# Mutations in a minibinder against phosphopantetheine adenylyltransferase

The target is phosphopantetheine adenylyltransferase from *Sphingopyxis alaskensis*.

Target sequence: MRVGVYPGTFDPITLGHMDIIRRGAKLVDRLVIGVTTNITKSPLFDDDERIAMVKREVAAIEGDIQVVGFNSLLMDFAQREGATVIVRGLRAVADFEYEYQMAGMNQQLNDRIETVFLMADVGLQPIASRLVKEIAIFGGEIHKFVTPAVCKAVIARIAERGLRQGER

Starting binder: SNGRIIIIIPKKDQPLIITMKIGDNKKDIIKELKKVEKQLKKFIKENEGDKKLQKQLKDLLKQVEKFLKKVKKEYKEELKRNQ

Folding the sequences together gives this model.
């Protein structure tokens, strides 16, 4: 059984994340989506909300997909899950040098785990969750970057917390 | 190091795959980056009719060439320090 992990904050999960999840699930027998927990101050959604949101969004994707929270080094999480593969997205704006160096460091920590980069589909505009939040806070449209359910959740949370900014 | 990375580039029906060894020193990193550069240029030539794929390959090639240039400069400086 080949197990892979796909780590992220998913605040919120985006269409770019969904593309990587669908493609990653085909590379392995089980894909474990690792939602980082106890993260930085002021996430839009708390740990349990992000985990639940990811579970709902990936429920229709074919394959053995699990969603778990973790608060440890990625390589420790991967080892606990019995993973031999780390799946990462590689975006057009990502620094290849940085990702190469990180893969090299992870190999030094555990040489039984390989990193697979999935190049983002240009048509899905691989926008970071932080930018999606920023656009929504200023009243911009985000429907191109998230599912309708996630879009509704983001807009509602921004309204609940009075986060809406910008002139006009 | 025996490590490697695998880069999977989406293409209809059959993705393009690049495997790259993780180098232990700058000389080995340069060798691997040159191999990846050559492979990307070949993929670009072979897939001229696919605009979306062309953009992805050219963007990755640009970043590989930027990293290659940086490592070559660092290696040259390392050789001067060791004289």
């Amino acid at each position: 059984m080949r197990v892979g992990v796909y780590p992220g904050t998913f605040d919120p999960i985006t269409l770019g994340h969904m593309d990587i999840i669908r493609r990653g699930a085909k590379l392995v027998d089980r894909l474990v989506i690792g939602v980082t927990t106890n993260i930085t101050k002021s996430p839009l959604f708390d740990d349990d909300e992000r985990i639940a949101m990811v579970k709902r969004e990936v429920a229709a994707i074919e394959g053995d997909i699990q969603v778990v929270g973790f608060n440890s080094l990625l390589m420790d999480f991967a080892q606990r899950e019995g993973a031999t593969v780390i799946v990462r997205g590689l975006r057009a704006v990502a620094d290849f040098e940085y990702e190469y160096q990180m893969a090299g460091m992870n190999q030094q920590l555990n040489d039984r785990i390989e990193t697979v980069f999935l190049m983002a589909d240009v048509g899905l505009q691989p926008i970071a969750s932080r930018l999606v939040k920023e656009i929504a806070i200023f009243g911009g449209e985000i429907h191109k970057f998230v599912t309708p359910a996630v879009c509704k959740a983001v807009i509602a949370r921004i309204a609940e917390r009075g986060l809406r900014q910008g002139e006009r | 190091s025996n490590g490697r990375i695998i880069i999977i580039i989406p293409k209809k029906d059959q993705p393009l795959i690049i495997t790259m060894k993780i180098g232990d020193n700058k000389k080995d990193i340069i060798k691997e980056l040159k191999k990846v550069e050559k492979q990307l240029k070949k993929f670009i030539k072979e897939n001229e009719g696919d605009k979306k794929l062309q953009k992805q390959l050219k963007d990755l090639l640009k970043q590989v060439e930027k990293f290659l240039k940086k490592v070559k400069k660092e290696y040259k400086e390392e050789l001067k320090r060791n004289q």

All structures and binding outcomes described here come from computation rather than experiment.

## L33F

L33, in the binder's first helix, only grazes target F96. Modeled as phenylalanine, it appears to leave binding unaffected relative to the running best, initially the starting design. The new ring meets target F96 and Y100, but binder F67 loses F96, suggesting that one contact replaces another.

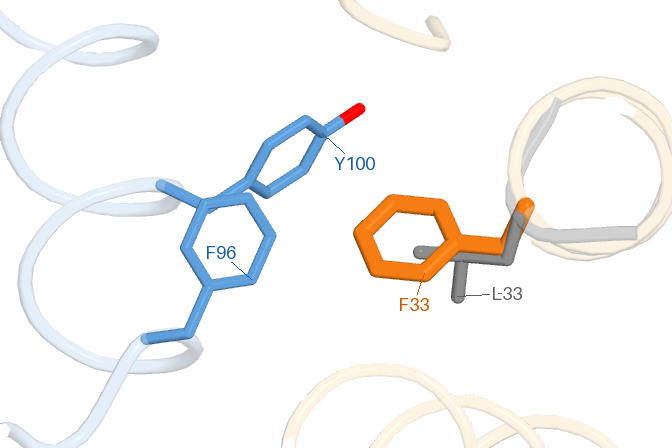
L33F beside target F96 and Y100, with the old side chain gray, the new one orange and target residues blue. Only one of the repeated predictions is pictured each time, with dashes for its possible hydrogen bonds; the discussion ignores those that don't recur across predictions.

## M20L

M20, on the binder's second strand, lies against target F96 and Y100. With leucine here, predicted engagement is comparable to the running best. L20 keeps only Y100, so the reach to F96 seems dispensable.

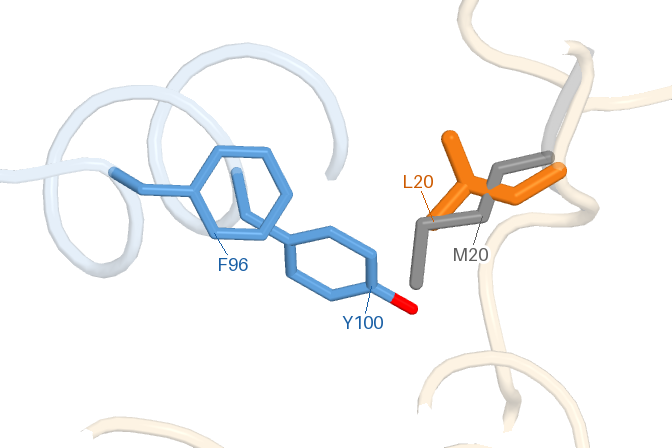
M20L with target F96 and Y100.

## F67K

F67, in the binder's second helix, rests on target F96, E97 and Y100. Where lysine replaces it, predicted affinity slips. K67 touches the same residues, while binder Q63 loses a hydrogen bond to the target A92 backbone. A flexible, charged chain probably covers this aromatic surface less well than a ring.

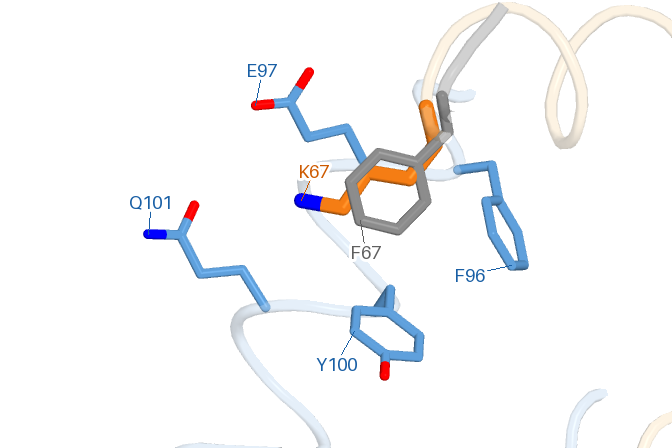
F67K with target F96, E97, Y100 and Q101.

## R4Q

R4, on the binder's first strand, forms a salt bridge with target E114. Changing it to glutamine has no net effect on modeled binding. Q4 hydrogen-bonds to E114, apparently an adequate substitute for the charge pair.

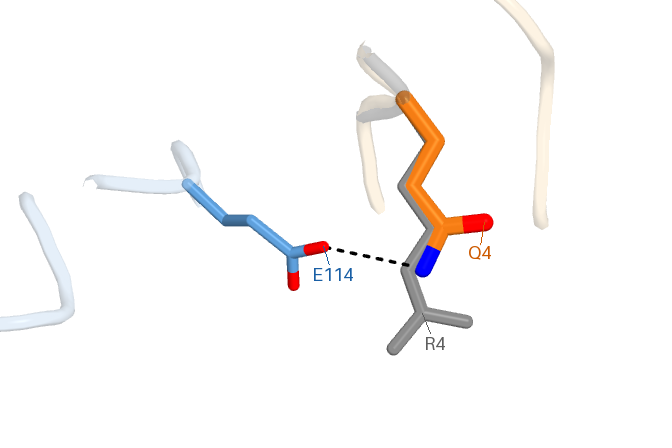
R4Q with target E114.

## K21T

K21, on the binder's second strand, makes marginal contact with target Y100. Against the running best, K21T is predicted to bind about equally well. Threonine is just as peripheral, and the loss of contacts from binder K52 to target D121 and binder L60 to target M119 carries no evident cost.

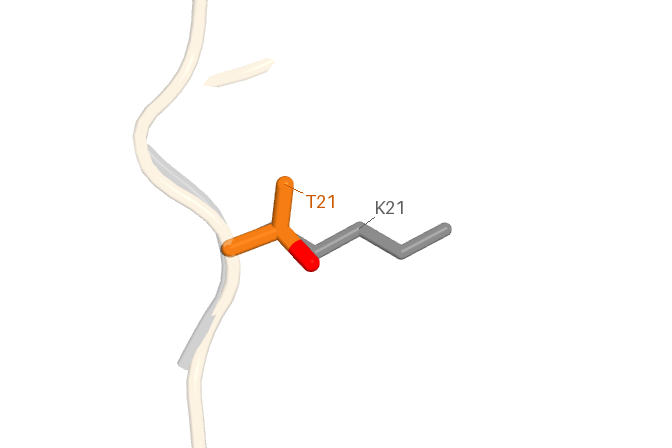
K21T, with no target residue close enough to draw.

## Q56L

Q56, in the binder's second helix, hydrogen-bonds to the target A120 backbone and touches V122. Leucine is modeled here and appears to enhance binding, so this mutant becomes the running best. L56 packs against target M119 and V122. Nonpolar contact seems to outweigh the lost hydrogen bond and losses elsewhere, including the salt bridge from binder K52 to target D121.

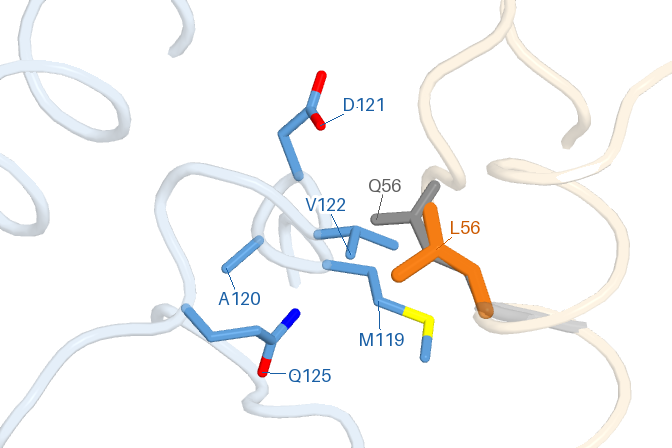
Q56L with target M119, A120, D121, V122 and Q125.

## L56K

Binder L56, now against target M119 and V122, becomes lysine. Predicted engagement is reduced, and leucine stays. K56 keeps both neighbors and adds a salt bridge to target D121, while binder Q63 gains hydrogen bonds and binder K55 loses target V122. Since leucine outperforms both glutamine and lysine, the site probably prefers a nonpolar side chain.

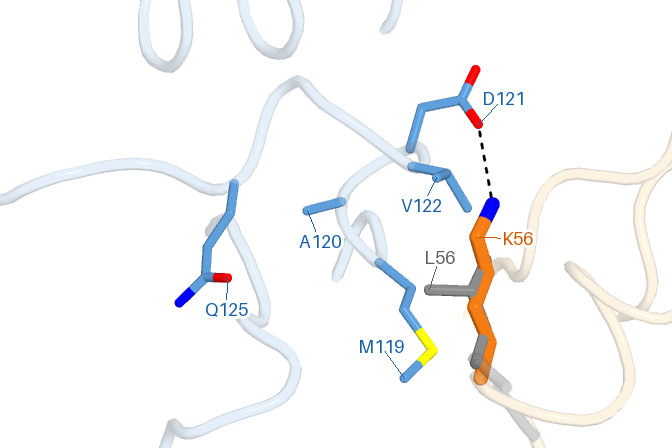
L56K with target M119, A120, D121, V122 and Q125.

## L57I

L57, in the binder's second helix, has no persistent target contact. Where isoleucine is substituted, computed affinity is preserved. I57 also stays off the target, as fits a conservative exchange outside the interface.

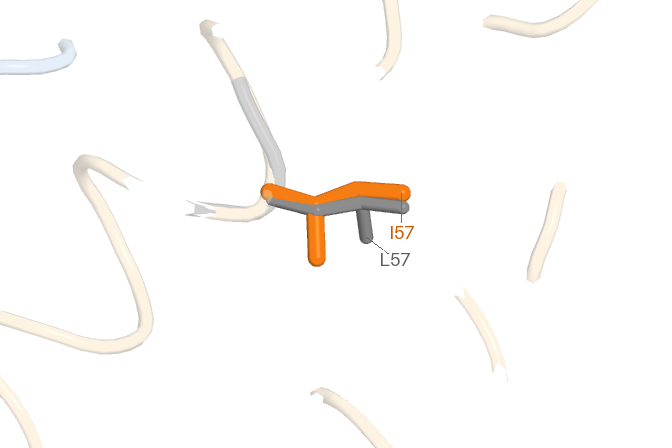
L57I, with no target residue near enough to show.

## Q63I

In the running best, Q63 of the binder's second helix only brushes target A92, A94, D95 and F96. The change to isoleucine is followed by impaired binding in the model. I63 packs on target V93 and F96, and binder I29 reaches target Y100, but binder V64 loses F96. A branched nonpolar residue may suit this loop's exposed backbone less well than an amide.

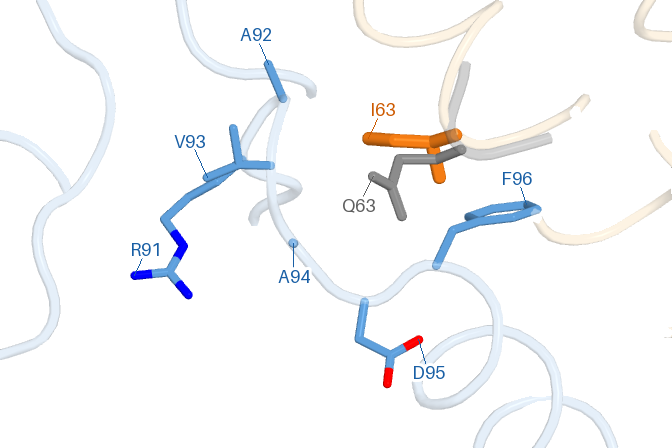
Q63I with target R91 through F96.

## G23A

G23, in a binder loop, hydrogen-bonds through its backbone to target Y100. G23A is predicted to improve on the running best and is carried forward. The bond persists, and Y100 gains a hydrogen bond from the binder K21 backbone and packing from binder I29. Alanine may restrict the loop to a shape that fits the tyrosine.

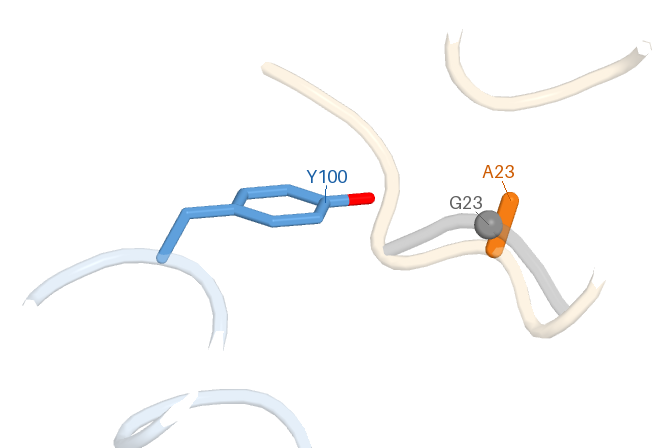
G23A with target Y100.

## G3N

G3, in the loop before the binder's first strand, scarcely meets target Q107. Asparagine, modeled here, appears to leave binding unaffected. N3 packs against Q107 and hydrogen-bonds to it, but such a peripheral bond may be worth little more than bonds to water.

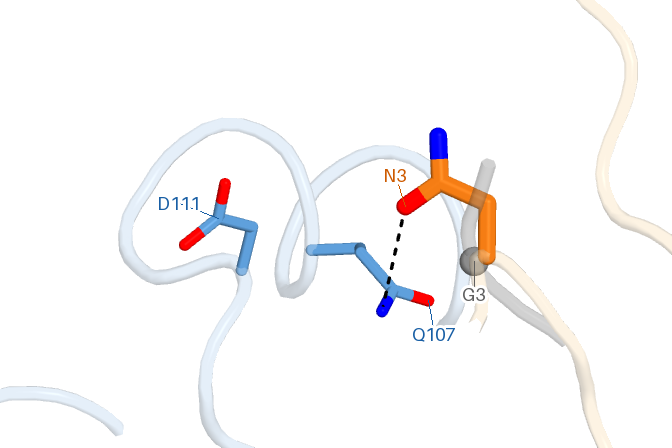
G3N with target Q107 and D111.

## I5Y

I5, on the binder's first strand, packs against target F96 and F117. With tyrosine, predicted engagement falls below the running best. Y5 adds target E99, Y100 and a hydrogen bond to the F96 backbone. However, binder I6 loses its backbone pairing with target T115, and binder I7 loses target F117, suggesting that the bulky ring displaces the strand.

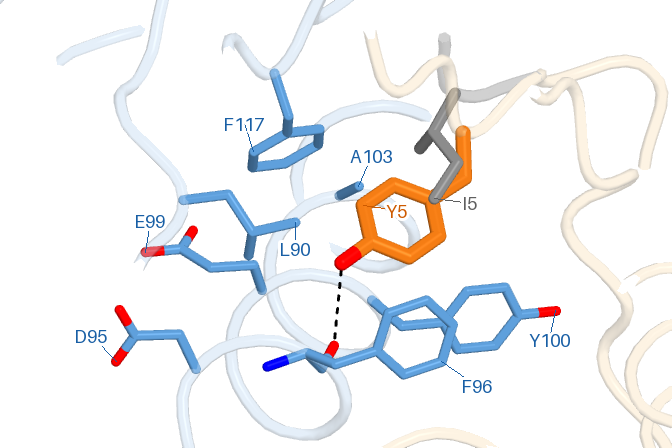
I5Y with target L90, D95, F96, E99, Y100, A103 and F117.

## R4F

Binder R4 still forms its salt bridge with target E114. Where phenylalanine takes its place, predicted affinity drops. F4 hydrogen-bonds to E114 only through its backbone. Given that glutamine is tolerated, the position seems to need a polar side chain, though not necessarily a charged one.

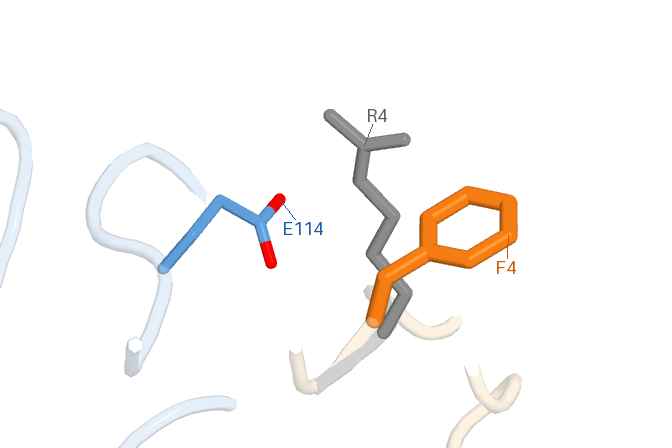
R4F with target E114.

## L60F

L60, in the binder's second helix, touches target M119. Changing it to phenylalanine enhances modeled binding, and this mutant becomes the running best. F60 reaches target L90, A92 and F96 as well as M119, while binder D59 and Q63 settle against target V93. The ring probably fills a hydrophobic hollow, outweighing lost contacts from binder I22 to target A103 and binder L56 to target M119.

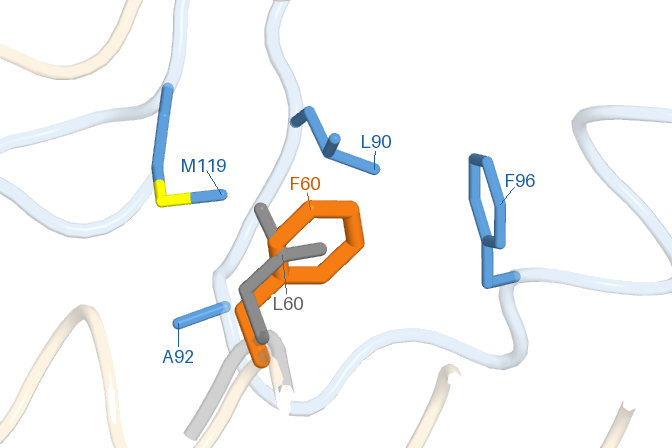
L60F with target L90, A92, F96 and M119.

## K70V

K70, in the binder's second helix, forms a salt bridge with target E97. Against the running best, K70V is predicted to leave binding essentially unchanged. Valine hardly reaches E97, so the charge pair seems to contribute little.

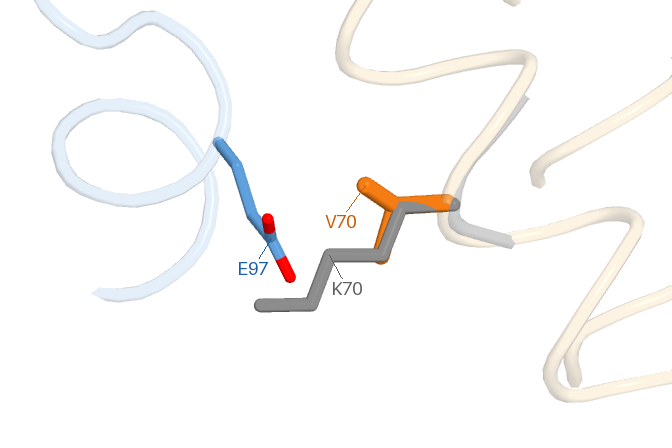
K70V with target E97.

## I7N

I7, on the binder's first strand, packs against target F96 and F117. Asparagine is modeled here and appears to impair binding severely. N7 makes only faint contact with target L90, F96 and F117. A small polar group probably leaves this hydrophobic patch underfilled, and new packing by binder R4, I5 and I22 does not compensate.

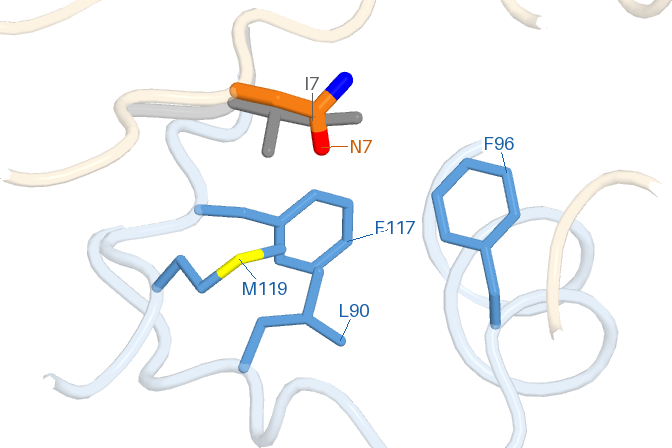
I7N with target L90, F96, F117 and M119.

## The final design

The best design carries Q56L, G23A and L60F. It is predicted to bind far better than the starting design, with a confidently modeled interface.

Final binder: SNGRIIIIIPKKDQPLIITMKIADNKKDIIKELKKVEKQLKKFIKENEGDKKLQKLLKDFLKQVEKFLKKVKKEYKEELKRNQ

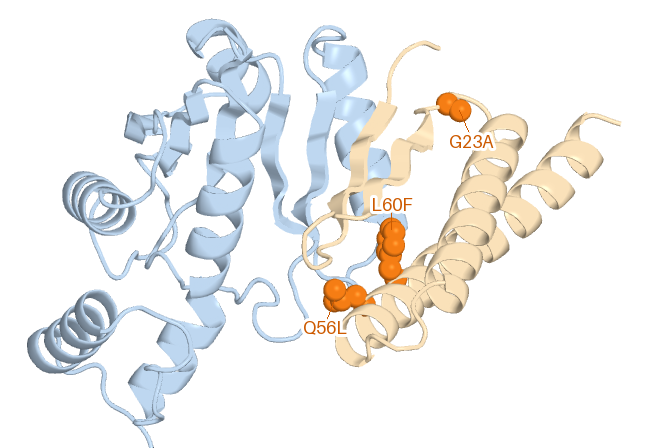
The final complex, with the target pale blue, the binder pale orange and mutated side chains as orange spheres.

## What the target wants from a binder

The predictions favor a binder strand that pairs through I6 and I8 with the backbone of target T115, F117 and M119, surrounded by well-fitted nonpolar side chains. Isoleucine suits binder positions 5 and 7, against target F96 and F117. On the second helix, the favored residues are leucine at 56, beside target V122, phenylalanine at 60, among target L90, A92, F96 and M119, and phenylalanine at 67, over target F96 and Y100. Alanine suits loop position 23, near target Y100, while polar side chains suit binder positions 4 and 63.

The models argue against a small polar residue at binder position 7 above all, and also against lysine at 56 or 67, bulky rings at 4 or 5, and isoleucine at 63. Individual salt bridges appear replaceable, and extra contacts bring no predicted benefit when they disturb the strand pairing or put charge on the hydrophobic surface.